# Tuning a nanobody against a winged helix-turn-helix protein

The target is a winged helix-turn-helix domain-containing protein from Photobacterium angustum, possibly just one domain of it, and the binder is a 125-residue nanobody. All structures and outcomes here are computed predictions, untested in the lab.

Target sequence: MLNNYRIKNVTFCSNRAVLSNGEQQQELNFTEAKLLEILLSKVNETVLKETLKEFAWQHTVVTDSSLTKSIAKLRKALVFFFRG

Starting nanobody: QVQLVESGGGSVQAGGSLRLSCAASGSVSSIEMFGWFRQAPGKEREGVAALDTYYGDTYYANSVKGRFTVSLDNAKNTVYLQMNSLKPEDTALYYCAASREDFFGPLSEFFYDYWGQGTQVTVSA

Structure prediction before any mutation:
Amino acid sequence: MLNNYRIKNVTFCSNRAVLSNGEQQQELNFTEAKLLEILLSKVNETVLKETLKEFAWQHTVVTDSSLTKSIAKLRKALVFFFRG
Amino acid sequence: QVQLVESGGGSVQAGGSLRLSCAASGSVSSIEMFGWFRQAPGKEREGVAALDTYYGDTYYANSVKGRFTVSLDNAKNTVYLQMNSLKPEDTALYYCAASREDFFGPLSEFFYDYWGQGTQVTVSA
Repeated sequence: MLNNYRIKNVTFCSNRAVLSNGEQQQELNFTEAKLLEILLSKVNETVLKETLKEFAWQHTVVTDSSLTKSIAKLRKALVFFFRG
Repeated sequence: QVQLVESGGGSVQAGGSLRLSCAASGSVSSIEMFGWFRQAPGKEREGVAALDTYYGDTYYANSVKGRFTVSLDNAKNTVYLQMNSLKPEDTALYYCAASREDFFGPLSEFFYDYWGQGTQVTVSA
């Protein structure tokens, strides 16, 4: 699997769970990093909720609310990089 | 705030064409990505097509590539989905969506903030 992904001027290192734009870095938790990894690897596909839960929580049973909260945190981290 | 209103849905025979429209109003200059989604009965909503407003890049689900075309008329703030060679499996409620971010997942509903009410497309065999 790729270790680095690019989102505009931001690099995501999936092995280290780090977002970087060369000046700032932000560490994601394990779950956030896994969510971002699968979403970036499947940009031209719909990723089902159950697939997201299975990949990010390593087959632990989780609720839709937990998924939604984690996605919201991930969006917030990314928006911070692009909006300042 | 952004409001999205879809139109152009209807019934058509397999092999036919339809053109959906999505009129955007409100703070439309803040939109970085438009997307079209669809939901068939009993299924999760899925991304169909998307368009980046700055570079004009387009994205398509594999199931519609070569048949559907997304486009934007900036003067009218209207996004179109031209649907050709329609199949019964294209039957669904089609939604227009918009996001202020374009940095990942153009066909993932999770990153779209604004949604229309949907327009029904029915394709008969």

Residues are numbered sequentially along each chain, without an antibody numbering scheme.

The starting design leans mostly on its CDR3 loop. Its Phe103, Phe104, Phe110 and Phe111 rest against greasy helical residues of the target, including Leu36, Leu39, Ile71 and Leu78. Nearby, the binder's Glu101, Asp102 and Asp113 form salt bridges with the target's Lys8, Arg75 and Arg83, while the framework meets a target loop at Thr46 and Leu48.

Each round swaps one or two binder residues in the running best, the top design so far.

## Round 1: Position 102

The first swap is glutamate in place of Asp102, which forms a salt bridge with the target's Lys8. This binder is predicted to be a comparable hit to the starting design, which stays the running best. Glutamate keeps the charge and adds reach, but the pose is too uncertain to say whether the bridge survives.

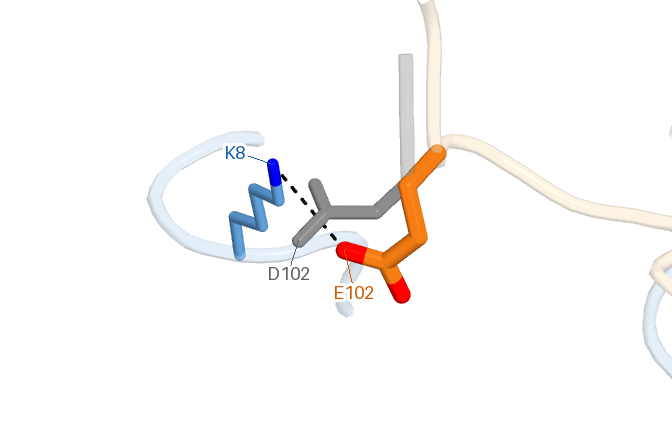
Glutamate in place of Asp102 near Lys8, with the old side chain gray, the new one orange and the target blue. Each close-up shows one of several predicted models, with close polar atoms joined by dashes; the text counts only contacts that most of the models share.

## Round 2: Positions 106 and 107

Threonine goes in place of Pro106, which grazes the target's Val43, and proline in place of Leu107, which rests on its Asn44. The variant's affinity is estimated to be lower than that of the running best, so it is dropped. No reliable pose emerges. Moving a proline could reshape the loop, though either swap may be responsible.

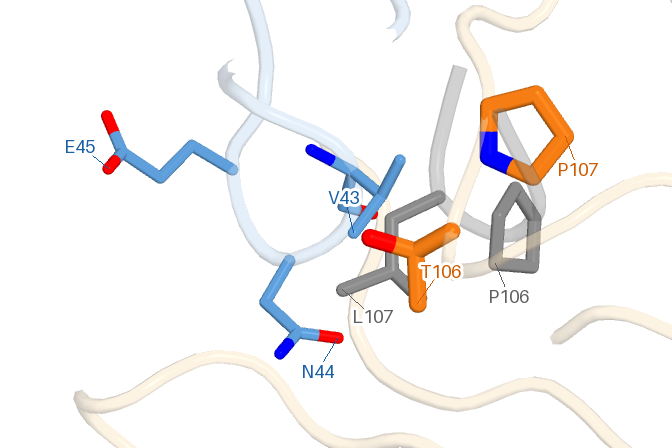
Threonine at 106 and proline at 107, laid onto the earlier pose beside the target's Val43, Asn44 and Glu45.

## Round 3: Positions 102 and 110

Glutamine in place of Asp102 removes the charge facing the target's Lys8. With it comes tyrosine in place of Phe110, whose ring lies against the target's Lys49, Leu52 and Ile71. Predicted association seems to hold, and neither swap is kept. The pose is uncertain, but the result hints that the charge at 102 is dispensable in this design.

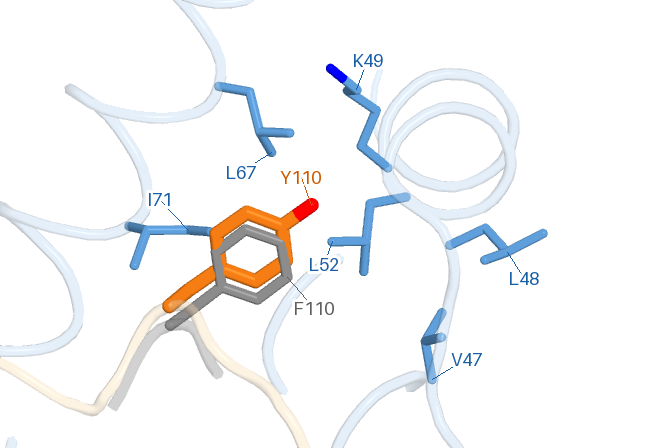
Tyrosine in place of Phe110, with the target's Lys49, Leu52, Leu67 and Ile71.

## Round 4: Positions 106 and 113

This variant has isoleucine in place of Pro106, at the edge of the target's Val43, and tyrosine in place of Asp113, which pairs with its Arg75. Computed affinity roughly matches the running best, which stands. Tyrosine cannot make a salt bridge, and without a trustworthy pose it is unclear whether anything compensates.

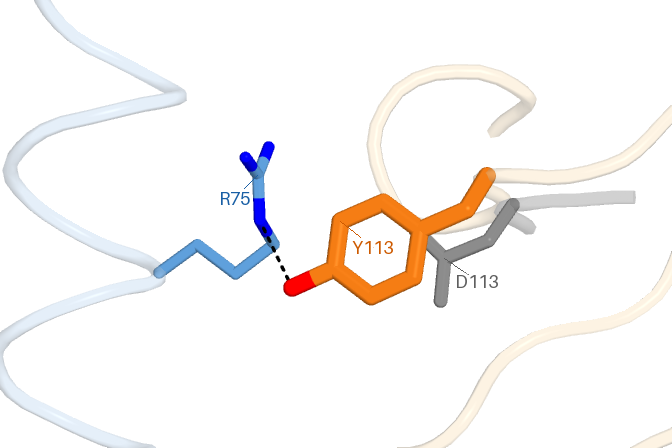
Tyrosine in place of Asp113 near the target's Arg75.

## Round 5: Positions 100 and 107

Isoleucine goes in place of both Arg100, which sits near the like charge of the target's Arg83, and Leu107, which touches its Asn44. As for this pair, the binder is predicted to bind about as well as before, so nothing carries forward. Ile100 makes no lasting contact, while Ile107 meets the target's Asn44 and Glu45. Removing the possible repulsion brings no evident benefit here.

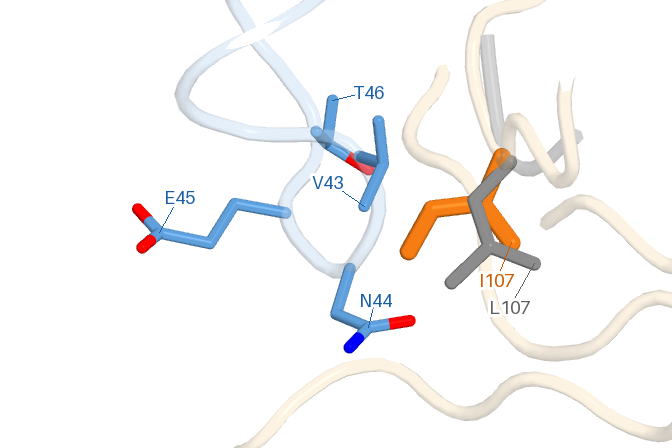
Isoleucine in place of Leu107 beside target residues Val43 to Thr46.

## Round 6: Position 107

Next is valine in place of Leu107, the residue against the target's Asn44. Basically, this pushes predicted binding nowhere, and the starting design remains the running best. Valine touches the target's Glu45 instead, suggesting that leucine's exact shape matters little.

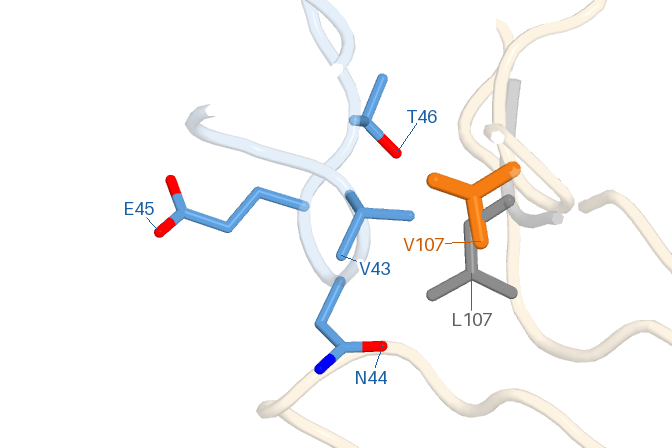
Valine in place of Leu107 beside target residues Val43 to Thr46.

## Round 7: Positions 104 and 108

Proline goes in place of Phe104, which contacts the target's Leu36 and Leu78, and glutamine in place of Ser108, which only brushes its Leu39. This binder is predicted to be a far stronger hit and becomes the running best.

Pro104 keeps both leucine contacts and adds the target's Leu40. Gln108 lies against the target's Leu39, Thr46 and Val47 and hydrogen bonds to the backbone of Glu45, although the binder's Asp102 loses its salt bridge. Proline may stiffen CDR3 while the longer glutamine anchors it, but their contributions cannot be separated.

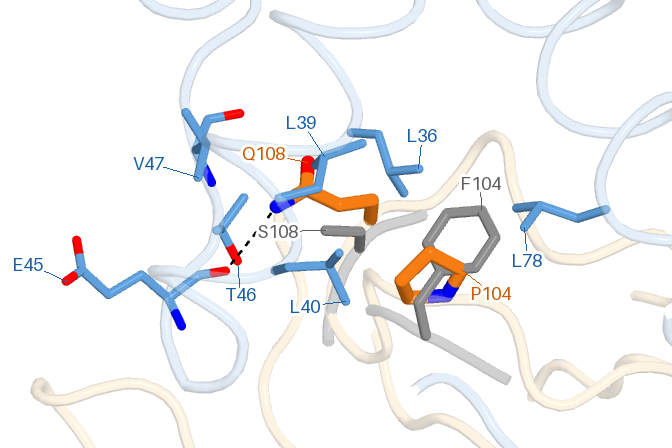
Proline at 104 and glutamine at 108, with the target's Leu36, Leu39, Leu40, Glu45 to Val47, and Leu78.

## Round 8: Position 110

The swap is alanine in place of Phe110, which now covers the target's Leu52 and Ile71 and makes a backbone hydrogen bond to Arg75. The variant's affinity is estimated to be far lower than that of the running best, and it is discarded. No dependable pose is found. A methyl group is probably too small to cover this hydrophobic patch.

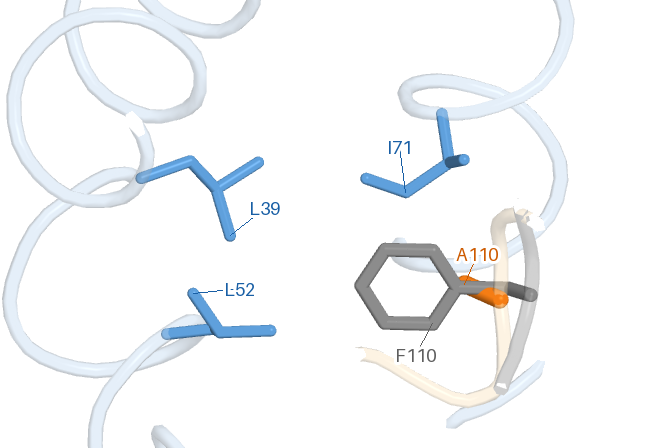
Alanine in place of Phe110, with the target's Leu39, Leu52 and Ile71.

## Round 9: Position 111

Leucine goes in place of Phe111, which presses on the target's Leu39 and Arg75 and hydrogen bonds to the latter through its backbone. With leucine, predicted association deteriorates sharply, so phenylalanine stays. Leu111 hardly reaches Arg75 and loses Leu39. Greasiness alone seems insufficient, and the site probably needs the ring's breadth.

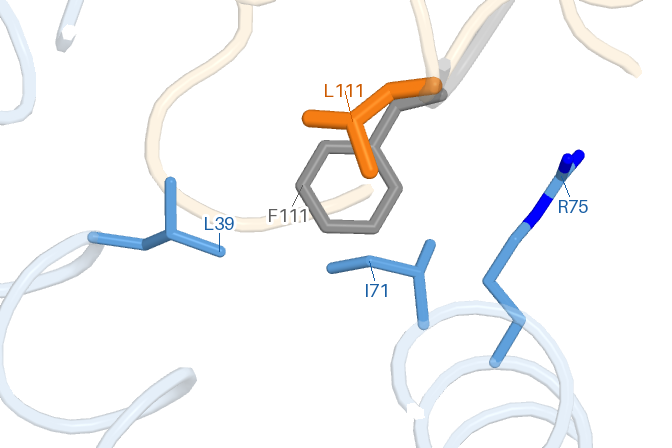
Leucine in place of Phe111, with the target's Leu39, Ile71 and Arg75.

## Round 10: Positions 59 and 108

Leucine goes in place of Tyr59, a CDR2 residue on the target's Val43. Valine goes in place of Gln108, which contacts the target's Leu39 and its loop from Glu45 to Val47. Computed affinity is greatly decreased relative to the running best, and both swaps are dropped.

Leu59 shifts to the target's Asn44, and Val108 retains only Leu39. Valine is short and has no side-chain hydrogen bond to offer, a plausible cause, though the swap at 59 may contribute.

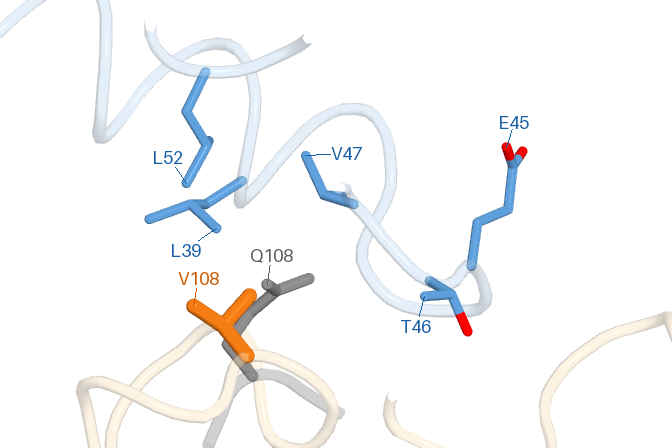
Valine in place of Gln108, with the target's Leu39, Glu45, Thr46 and Val47.

## Round 11: Position 113

Here isoleucine goes in place of Asp113, the salt-bridge partner of the target's Arg75. As for this swap, the binder is expected to bind much worse, so aspartate stays. The pose is unreliable, but losing the charge pair is a likely cost. Round 4 tolerated tyrosine here, so the penalty may depend on the replacement or the surrounding loop.

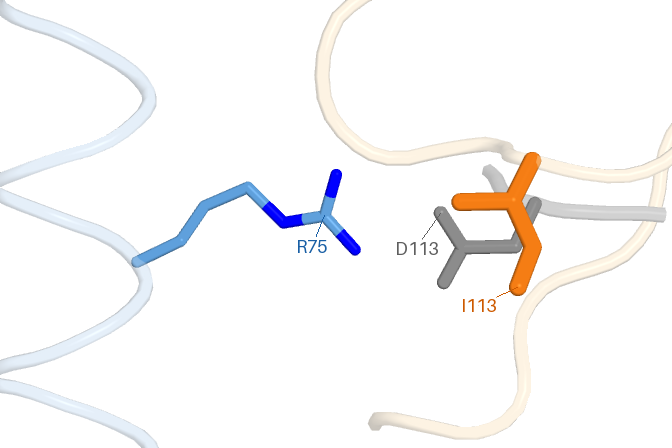
Isoleucine in place of Asp113 near the target's Arg75.

## Round 12: Positions 32 and 113

Aspartate goes in place of Glu32, a CDR1 residue now bridging to the target's Lys8, and tyrosine in place of Asp113, opposite its Arg75. Basically, the pair pushes predicted binding steeply downward and is set aside. There is no convincing pose to inspect. One acid is shortened and the other removed, so two salt bridges may suffer.

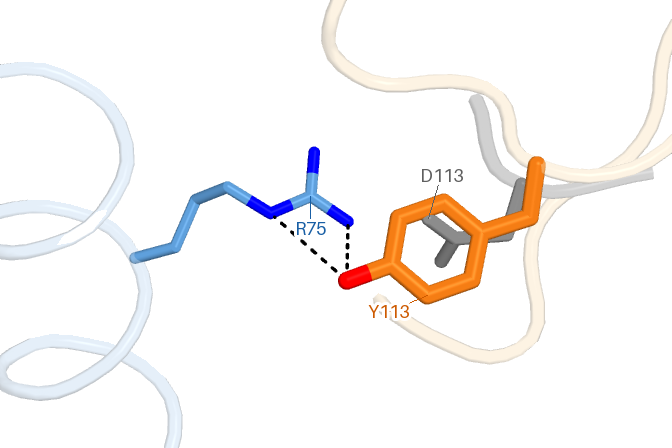
Tyrosine in place of Asp113, shown with the target's Arg75.

## Round 13: Positions 58 and 107

Proline goes in place of Thr58, which has no regular target contact. Asparagine goes in place of Leu107, which now touches the target's Asn44 and Glu45 and bonds to Thr46 through its backbone. This binder is predicted to be a weaker hit than the running best and is not kept.

Asn107 keeps the backbone bond and trades its packing for a hydrogen bond to the backbone of Asn44. Pro58 stays clear of the target but might distort CDR2. The contacts do not settle the cause.

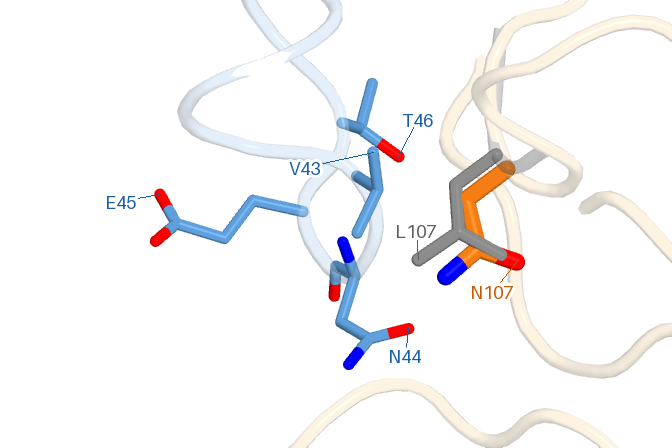
Asparagine in place of Leu107 beside target residues Val43 to Thr46.

## Round 14: Position 105

The swap is phenylalanine in place of Gly105, which makes no consistent contact with the target. The variant's affinity is estimated to be higher, making it the running best. The new ring settles on the target's Leu36, Leu39 and Leu40. It likely buries hydrophobic helix surface that glycine, with no side chain, cannot cover.

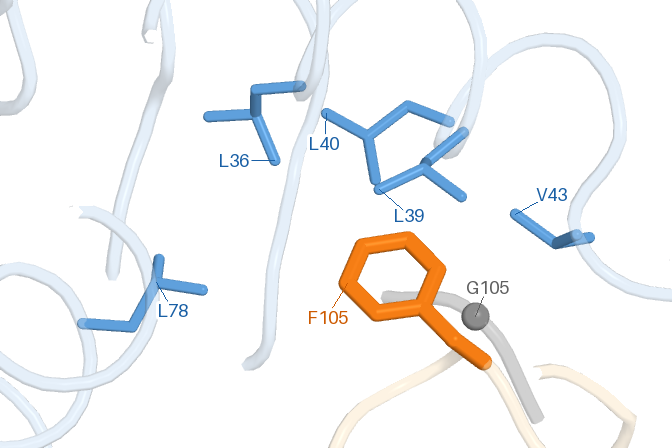
Phenylalanine in place of Gly105, with the target's Leu36, Leu39, Leu40, Val43 and Leu78.

## Round 15: Position 103

Isoleucine goes in place of Phe103, which spans the target's Arg75, Leu78, Val79 and Phe82. With this swap, predicted association seems to deteriorate, and phenylalanine is retained. Ile103 holds none of those contacts steadily, probably because the shorter, branched side chain lacks the reach.

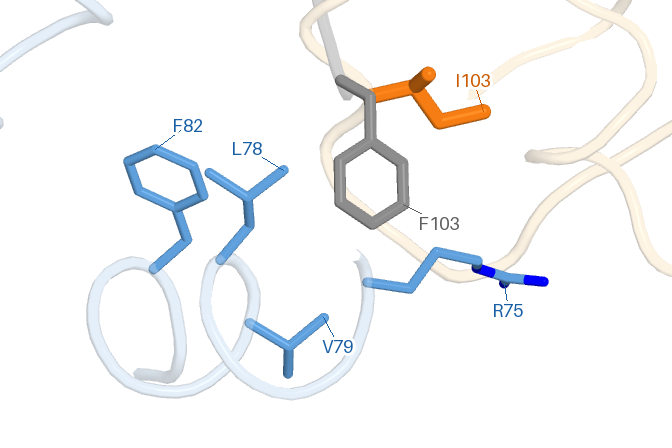
Isoleucine in place of Phe103, with the target's Arg75, Leu78, Val79 and Phe82.

## Round 16: Positions 107 and 111

This variant has valine in place of Leu107, along the target's Asn44 to Thr46, and tyrosine in place of Phe111, against its Leu39 and Arg75. Modelled affinity falls far below the running best, so neither is kept.

Val107 preserves the old contacts, but Tyr111 loses Leu39, and the binder's Phe110 slips off the target's Lys49 and Leu52. Since valine alone was neutral in round 6, the likelier cause is tyrosine's hydroxyl fitting poorly in a greasy site.

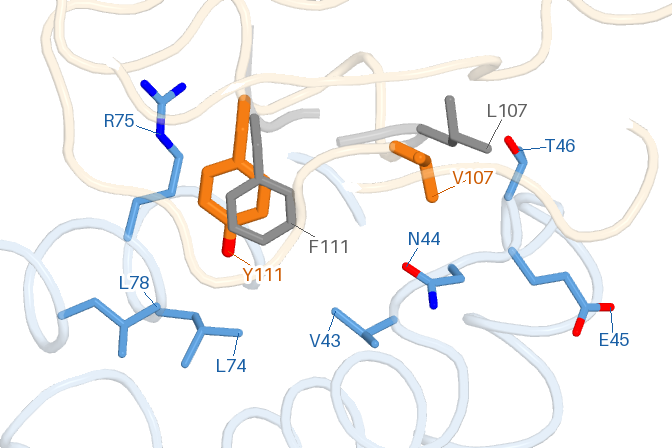
Valine at 107 and tyrosine at 111, with the target's Val43 to Thr46, Leu74, Arg75 and Leu78.

## Round 17: Positions 110 and 111

Glutamine goes in place of Phe110, now on the target's Lys49 and Leu52, and isoleucine in place of Phe111, on its Leu39 and Arg75. As for these swaps, the binder ends up with much worse predicted binding, and both rings stay.

Both backbone bonds to Arg75 survive, but the only packing left at these positions is Gln110 on the target's Ile71. As in rounds 8 and 9, the rings themselves appear to matter.

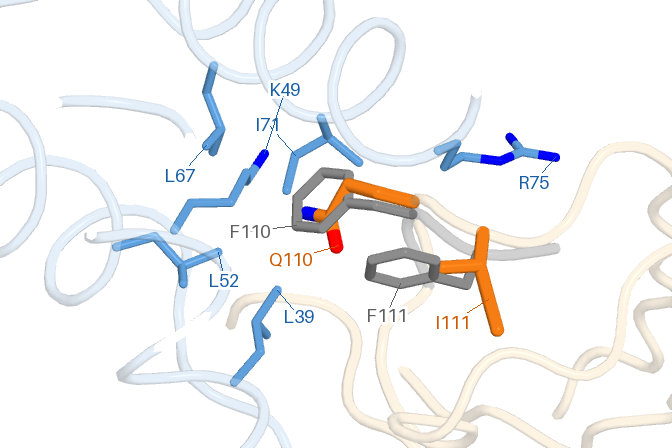
Glutamine at 110 and isoleucine at 111, with the target's Leu39, Lys49, Leu52, Ile71 and Arg75.

## Round 18: Positions 59 and 107

Aspartate goes in place of Tyr59, which now just skims the target's Asn44, and threonine in place of Leu107, which lies along its Asn44 to Thr46. Basically, the pair pushes predicted binding upward, giving a new running best.

Asp59 remains peripheral, while Thr107 keeps the backbone bond to Thr46 and adds a hydrogen bond to the backbone of Glu45. The binder's Glu32 and Asp52 also gain salt bridges with the target's Arg83. These polar contacts may explain the gain, but neither swap can take sole credit.

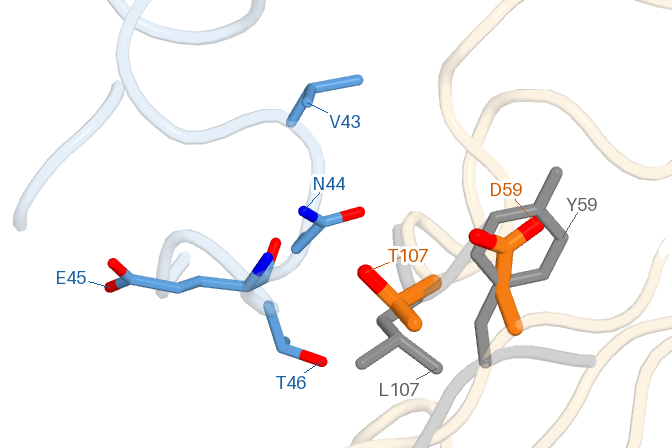
Threonine at 107 and aspartate at 59, with target residues Val43 to Thr46.

## Round 19: Positions 107 and 110

Tyrosine goes in place of both Thr107, hydrogen bonded to the target's Glu45 and Thr46, and Phe110, which contacts its Lys49, Leu52, Leu67 and Ile71. This binder is predicted to be a stronger hit and takes over as the running best.

Tyr107 gives up the Glu45 bond but spreads across the target's Val43, Asn44 and Glu45. Tyr110 keeps Leu52 and Ile71, and both backbone bonds persist. Broader coverage at 107 is a plausible reason, though the swaps are not tested separately.

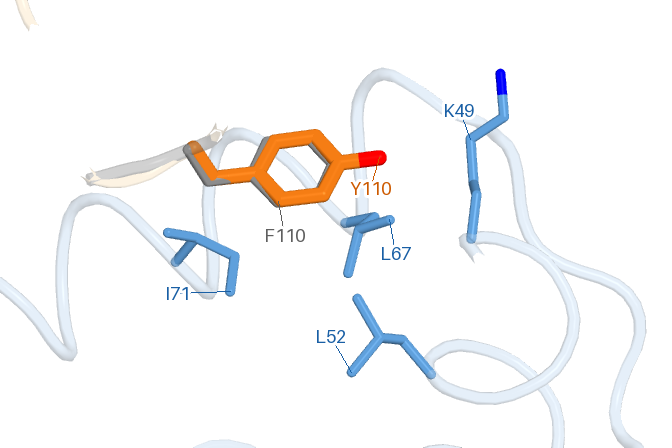
Tyrosine in place of Phe110, with the target's Lys49, Leu52, Leu67 and Ile71.

## What this target wants

The best design overall comes from round 19. It carries Asp59, Pro104, Phe105, Tyr107, Gln108 and Tyr110, has a confidently modelled interface, and is predicted to bind far better than the start.

Final nanobody: QVQLVESGGGSVQAGGSLRLSCAASGSVSSIEMFGWFRQAPGKEREGVAALDTYYGDTDYANSVKGRFTVSLDNAKNTVYLQMNSLKPEDTALYYCAASREDFPFPYQEYFYDYWGQGTQVTVSA

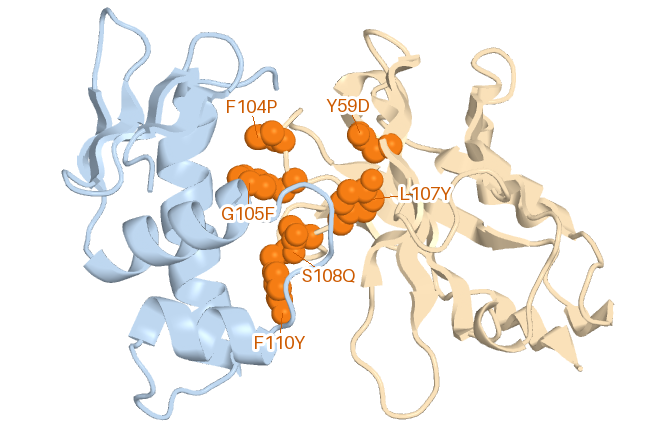
The final complex, with the target pale blue, the binder pale orange and side chains that differ from the start as orange spheres.

The predictions favor aromatic rings in CDR3 over the target's hydrophobic helices: Phe103 on Leu78, Val79 and Phe82, Phe105 on Leu36, Leu39 and Leu40, and Phe111 on Leu39, Ile71, Arg75 and Leu78. Binder position 110 accepts phenylalanine or tyrosine over the target's Leu52 and Ile71.

Along the target's loop from Val43 to Val47, they favor a long hydrogen-bonding side chain like the binder's Gln108, which arrives together with Pro104. Position 107 is more permissive, with tyrosine in the best design. Acids suit the basic rim, where the binder's Glu101 and Asp113 meet Arg75, its Glu32, Asp52 and Asp102 meet Arg83, and Asp102 also reaches Lys8.

The swaps to avoid, by these predictions, are those that shrink the rings at binder positions 103, 110 or 111. Adding a hydroxyl at 111, shortening Gln108 or removing the charge at 113 from the improved loop also looks risky.